The target is an AAA family ATPase from Chloroflexota, with this sequence: MPGAVEPSHPRIAIVGPCGAGKSTLAAGLSARHFNAHQIAQEHSYVPNMWQVVSKPDILIYLDASFESCNQRKRLDWNLKDHAEQIHRLRHAREYCEIYILTDGLTPDEILTHAVQALEGLI

The starting design is a 63-residue minibinder: SSPEEEFRKLLQKAFKKMYDEAKKKQGGKGLSDKKLEKKYQKMFDKDFEAQKDEYLEWVKDDQ

A model of the two together, with the target as the first chain:
Amino acid sequence: MPGAVEPSHPRIAIVGPCGAGKSTLAAGLSARHFNAHQIAQEHSYVPNMWQVVSKPDILIYLDASFESCNQRKRLDWNLKDHAEQIHRLRHAREYCEIYILTDGLTPDEILTHAVQALEGLI
Amino acid sequence: SSPEEEFRKLLQKAFKKMYDEAKKKQGGKGLSDKKLEKKYQKMFDKDFEAQKDEYLEWVKDDQ
Repeated sequence: MPGAVEPSHPRIAIVGPCGAGKSTLAAGLSARHFNAHQIAQEHSYVPNMWQVVSKPDILIYLDASFESCNQRKRLDWNLKDHAEQIHRLRHAREYCEIYILTDGLTPDEILTHAVQALEGLI
Repeated sequence: SSPEEEFRKLLQKAFKKMYDEAKKKQGGKGLSDKKLEKKYQKMFDKDFEAQKDEYLEWVKDDQ
């Protein structure tokens, strides 16, 4: 229909570096009946892979410093790996509607922030 | 016609654009055409395998 309104059940994509809590947030949002899925943009050579895969209505960017990722991650994680993931996320960072820095936050705090931000947009 | 083949076509288009830009940017100084093609084919294969299941999930949710 011409002049389409925003969907009443928006598709929500979640991106961010490894260790930022994407899968935990996706599960928490899904349990609250949001249509949320993560996209592995941090592993893609295509800068806008998140758009190629899904064309979501809302993009959530979960950020994490190298220090936070290093505390949570495998032994072979290093600064170059983190920086490459951040580079692959550059397009998503520019276009996200919701940005959450996860450093120092629990999964429940991240979920609470995401729900509050989503309710403000919907 | 399958969702996987549709994703393959989308990804092929994206990688063709990236390959063409990389070839132009190196301006004859860099990898031979064969080596550059091999590099981009490896990148494509990794992205295809890493992303296809997520694409399939999104296609289901759009219905």

The site runs from a strand surface around target I12, A13 and H37, through the exposed backbone of A40 and the S44–Y45–V46 loop, to a hydrophobic helical patch of M49, V52 and V53. The binder's first helix lays L11, A14, F15 and M18 against the loop and patch. Its second helix hydrogen bonds to the target through D47, Q51, E54 and D61, and sets W58 against the strands. All structures and outcomes here are computational predictions, not experimental measurements.

The first candidate changes Q to D at position 51 and Y to E at position 55, and it ranks far worse than the start. Binder Q51 hydrogen bonds to the backbone of target A40 and rests against A40 and M49, while binder Y55 covers target V53. The candidate cannot be placed reliably. Acidic groups probably suit this nonpolar surface poorly, though the effects of the substitutions cannot be separated.

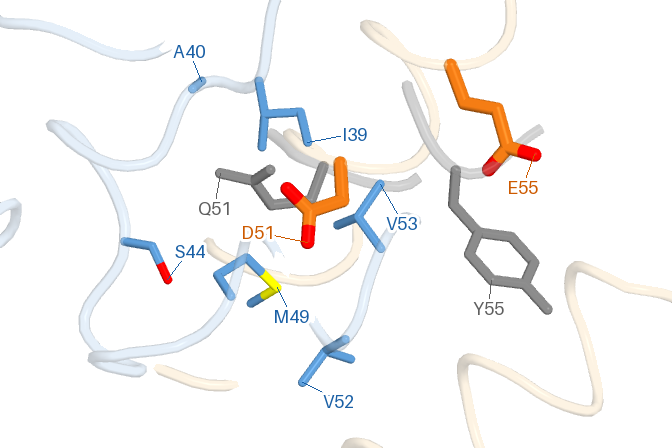
Q to D at position 51 and Y to E at position 55 are overlaid on the earlier pose near target A40, M49 and V53, with old side chains gray, new ones orange and target residues blue. Here and below, any dashes link polar atoms that lie close in one sampled model; some don't hold up in repeat predictions, and the text doesn't count them.

With L to A at position 10 and L to Y at position 11, the design comes out behind in the prediction. Binder L10 only grazes target V52, whereas binder L11 sits against target M49. No dependable pose emerges, so it is only an inference that tyrosine is too bulky for the space leucine fills.

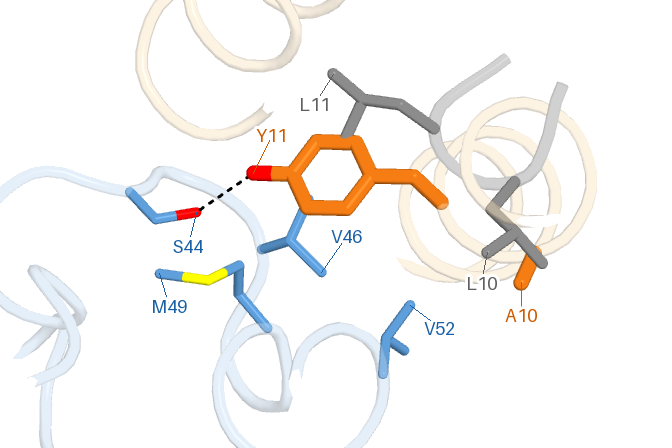
L to A at position 10 and L to Y at position 11 are shown near target V46, M49 and V52.

Changing L to F at position 10 and L to R at position 11 is expected to give a much weaker binder. Again there is no trustworthy placement. Both this candidate and the previous one replace binder L11 and fall behind, which suggests that target M49 prefers leucine's compact, branched hydrophobic side chain, although position 10 changes each time too.

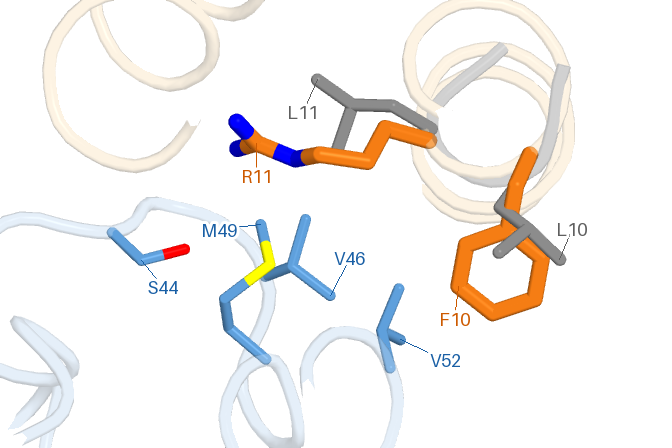
L to F at position 10 and L to R at position 11 are overlaid on the earlier pose beside target M49 and V52.

A candidate with S to G at position 1 and D to A at position 61 ranks about level with the start and is not kept. Binder position 1 has no lasting target contact. Alanine at 61 gives up the hydrogen bond to target H37 but still rests against it, so that bond appears dispensable.

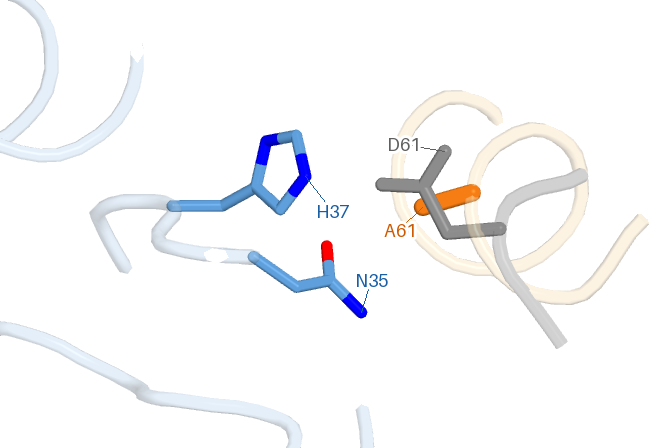
D to A at position 61 is shown with target N35 and H37.

When L to R at position 10 is paired with K to E at position 46, predicted affinity rises. The old side chains scarcely reach the target. Now binder R10 hydrogen bonds to the backbone of target V52, and binder E46 lies against target Y45 and hydrogen bonds to it. Binder D47 also gains packing with that tyrosine. Polar contacts at the rim plausibly explain the gain, and this candidate becomes the working design in place of the start.

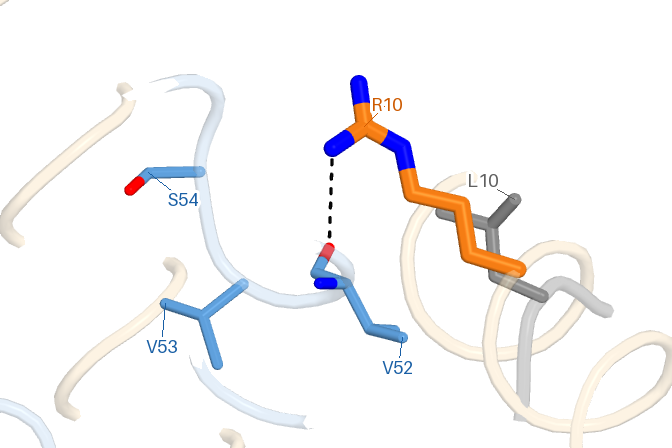
L to R at position 10 is shown near target V52, V53 and S54.

On the working design carrying R10 and E46, Q to H at position 51 is predicted to stabilize the complex, and it is kept. Histidine loses the hydrogen bond to the backbone of target A40, retains packing with A40 and M49, and adds target S44. The flat ring may fill this space well enough to outweigh the lost bond.

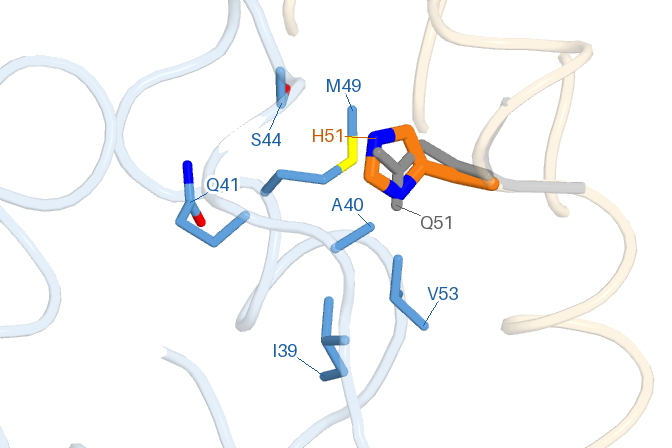
Q to H at position 51 is shown among target A40, S44, M49 and V53.

Changing E to Q at position 46 and D to E at position 62 leaves predicted affinity about where it was, and neither is adopted. Binder Q46 keeps the hydrogen bond and packing with target Y45, so the charge seems unnecessary. Binder E62 turns a glancing contact with target R11 into a salt bridge, without evident benefit.

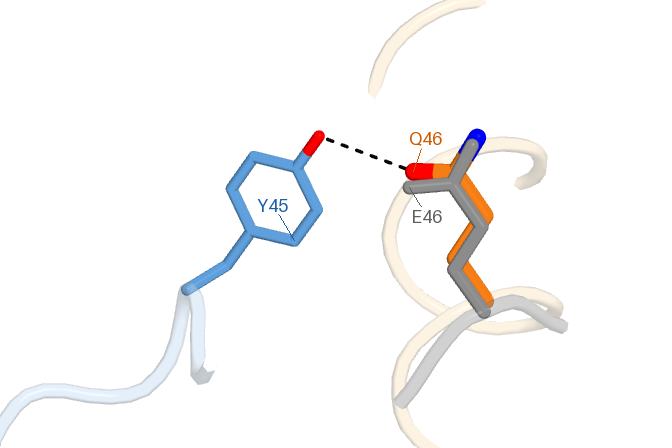
E to Q at position 46 is shown beside target Y45.

The candidate with F to I at position 7 and A to L at position 14 comes out far behind in the prediction. Binder F7 brushes target V52 and V53, and binder A14 fits against target V46. The candidate has no reliable pose. Leucine may crowd a gap sized for a methyl group, but losing the aromatic ring could also matter.

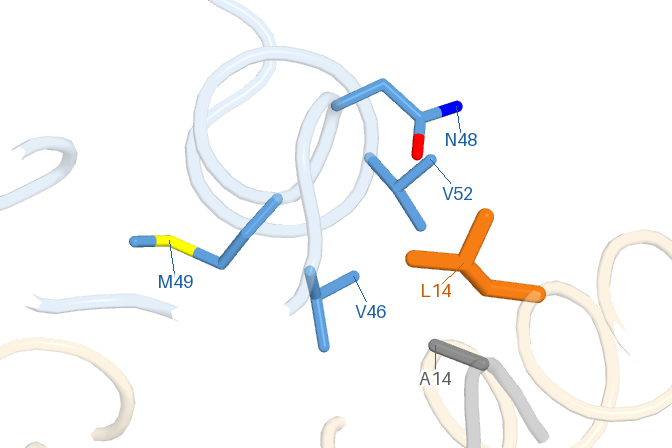
A to L at position 14 is shown near target V46, M49 and V52.

Combining A to I at position 50 with D to N at position 53 ranks better, and both are carried forward. Alanine has no lasting target contact and isoleucine just reaches target A40 and H43, while position 53 stays off the interface. Elsewhere, binder F7 and H51 gain packing with target V53, and binder D61 loses its packing with target H37. A small resettling of the helices may contribute, since the direct contacts explain little.

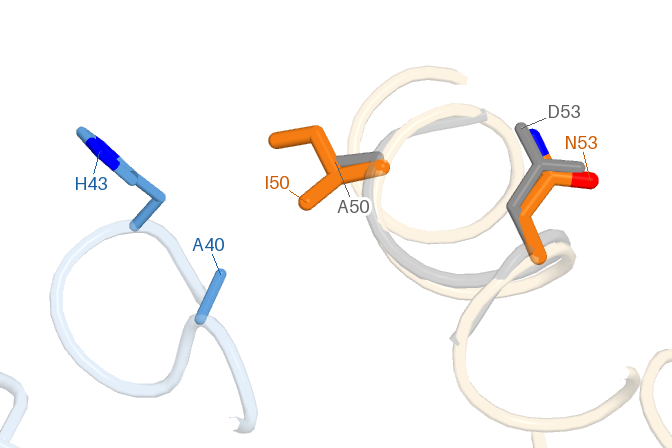
A to I at position 50 and D to N at position 53 are shown with target A40 and H43.

With M to E at position 43 and D to E at position 47, predicted affinity falls sharply. Binder E43 still lies against target Y45, and binder E47 keeps most of the aspartate's contacts but loses the hydrogen bond to the backbone of target V46. Binder E46 also lets go of target Y45, and binder H51 of target S44. The longer acid may disturb the fit to the loop, or the added charge at 43 may repel neighbouring acids.

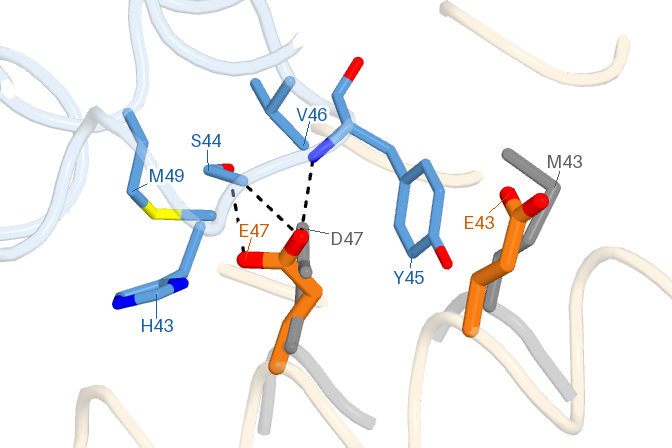
M to E at position 43 and D to E at position 47 are shown along target S44, Y45 and V46.

Changing D to V at position 47 and E to G at position 54 is predicted to destabilize the complex greatly. No credible pose remains. Valine's side chain cannot reproduce the hydrogen bonds to the target loop, and glycine has no side chain to reach target I39 or the A40 backbone. Glycine may also weaken the helix.

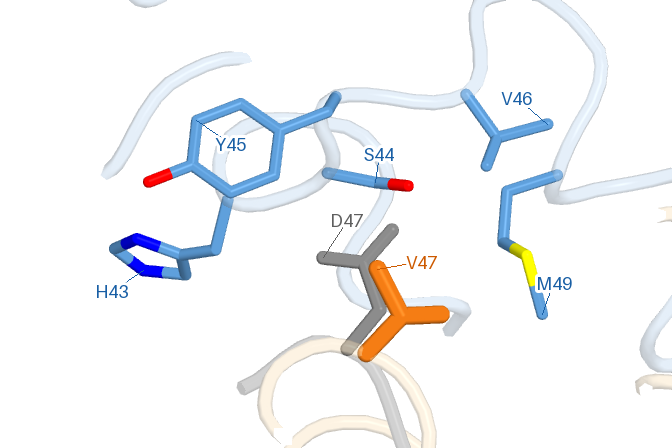
D to V at position 47 is shown with target S44, Y45, V46 and M49.

R to H at position 10 ranks about the same, so arginine stays. Histidine merely skims target V52 and loses the backbone hydrogen bond. That bond therefore seems to add little, which cautions against crediting it for the earlier gain.

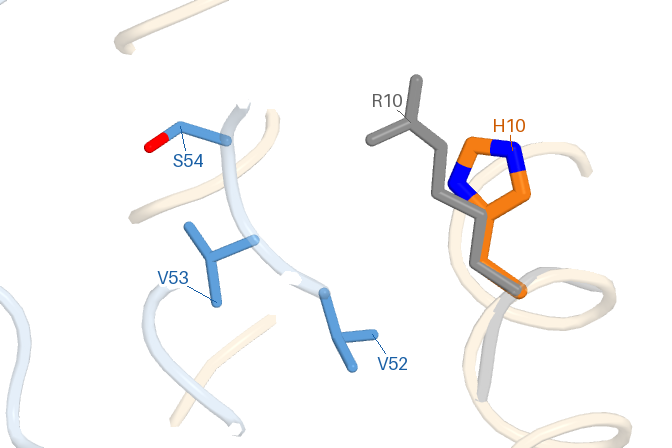
R to H at position 10 is shown near target V52 and V53.

Q to R at position 26 leaves the prediction essentially unmoved and is not retained. Neither side chain makes a lasting target contact, and new packing between binder R10 and target V52 brings no clear advantage.

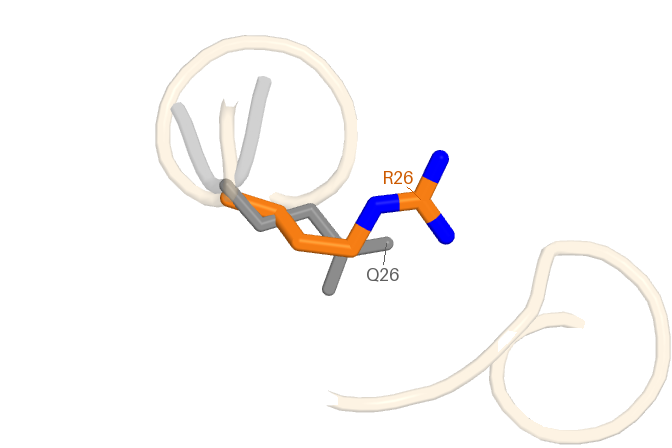
Q to R at position 26 is shown, with no target residue near enough to draw.

A candidate with I to L at position 50 and E to D at position 57 comes out level in the prediction, and the working design stands. Leucine rests more fully against target A40 and H43, while either acid at 57 only grazes target H37. Closer contact at this edge apparently offers little.

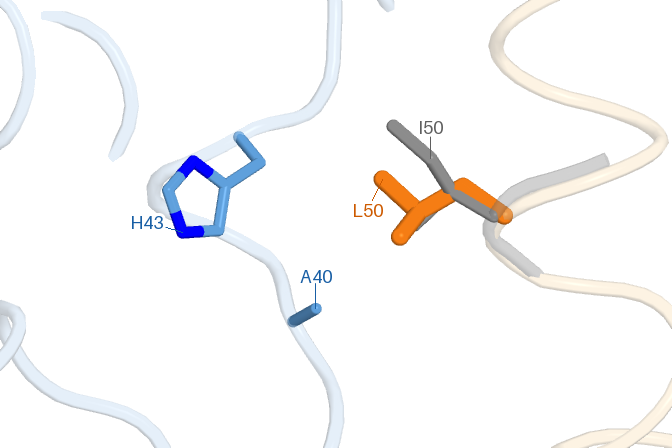
I to L at position 50 is shown beside target A40 and H43.

With F to W at position 7, binding is expected to be about as strong, and phenylalanine stays. The larger ring covers target V52 as well as V53. Binder A14 gains packing with target V52, and binder E54 with target A40. The contacts do not explain why this extra packing goes unrewarded.

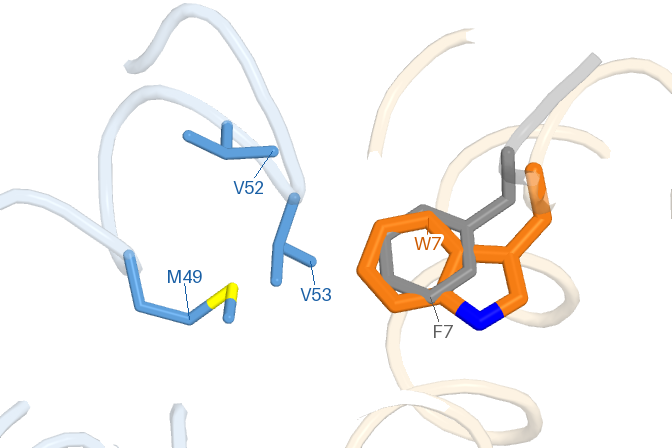
F to W at position 7 is shown with target M49, V52 and V53.

Changing L to M at position 11 and E to L at position 54 ranks far worse. Methionine still meets target M49. Leucine lies against target I39 and A40 but loses the hydrogen bond to the A40 backbone, which binder H51 now takes up. Among other shifts, binder D47 loses packing with target Y45. Losing the glutamate is a plausible cause, consistent with the candidate carrying G54, but every candidate replacing binder L11 also falls behind.

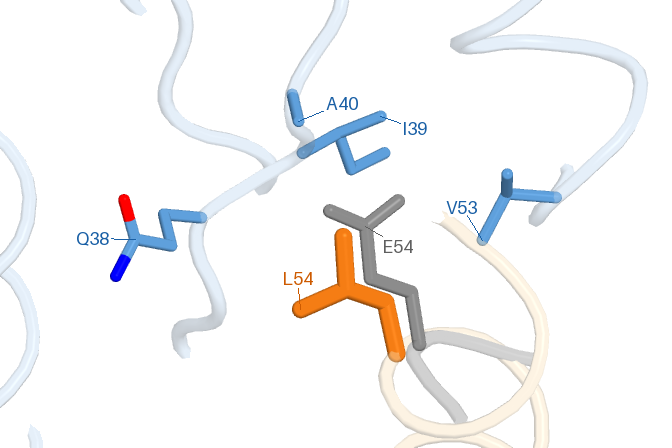
E to L at position 54 is shown near target I39, A40 and V53.

A to M at position 14 with M to Y at position 18 is expected to make a weaker binder. Binder M14 contacts target V52 instead of V46. Binder Y18 only brushes target V46 and P47, whereas methionine covers Y45 and V46. Binder F15 picks up target Y45, but the modelled fit around target V46 appears looser.

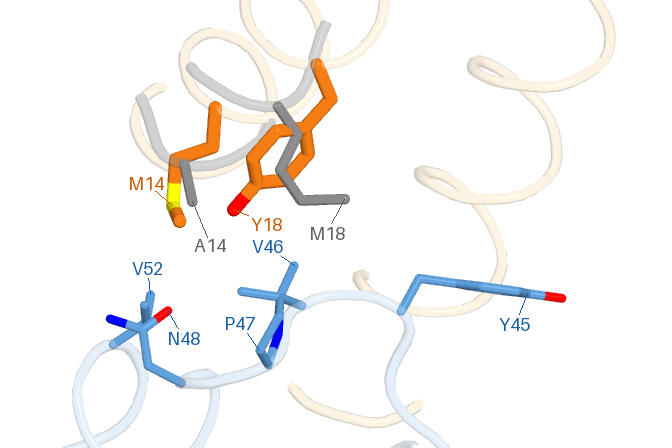
A to M at position 14 and M to Y at position 18 are shown with target Y45, V46, P47 and V52.

The best design overall carries R10, E46, I50, H51 and N53, and it ranks far better than the start, with a confidently predicted interface. Its sequence is: SSPEEEFRKRLQKAFKKMYDEAKKKQGGKGLSDKKLEKKYQKMFDEDFEIHKNEYLEWVKDDQ

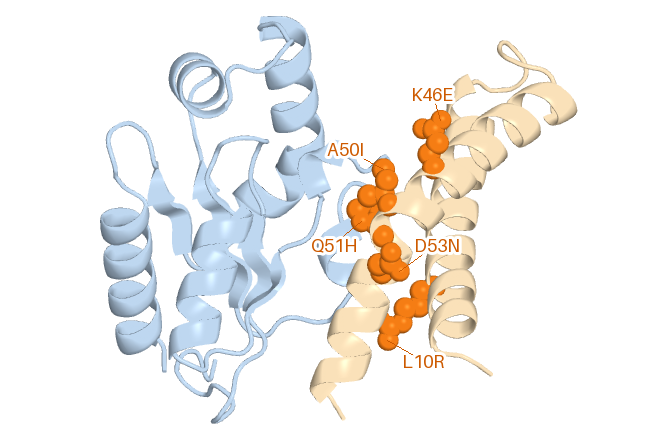
The whole final complex is shown with the target pale blue, the binder pale orange and the side chains that differ from the start as orange spheres.

The predictions favor a binder that combines well-placed hydrogen bonds with snug hydrophobic packing. On the polar side, they favor a short acid at binder position 47 for the target's S44–V46 loop, glutamate at 54 for the target A40 backbone, and glutamate or glutamine at 46 for target Y45. Histidine at 51, lying among target A40, S44 and M49, is the only gain isolated by a single substitution.

For packing, they favor leucine at 11 against target M49, and a small residue at 14 with methionines at 18 and 43 around target Y45 and V46. Aromatic side chains at 7 and 55 cover target V53. Binder F15 and W58 also sit in the interface, though neither is varied. Binder positions 10, 61 and 62 appear more tolerant. The changes the predictions disfavor, all inferred from paired substitutions, are added bulk at 11, 14 or 18, new acids at 43, 51 or 55, and replacement of binder D47 or E54.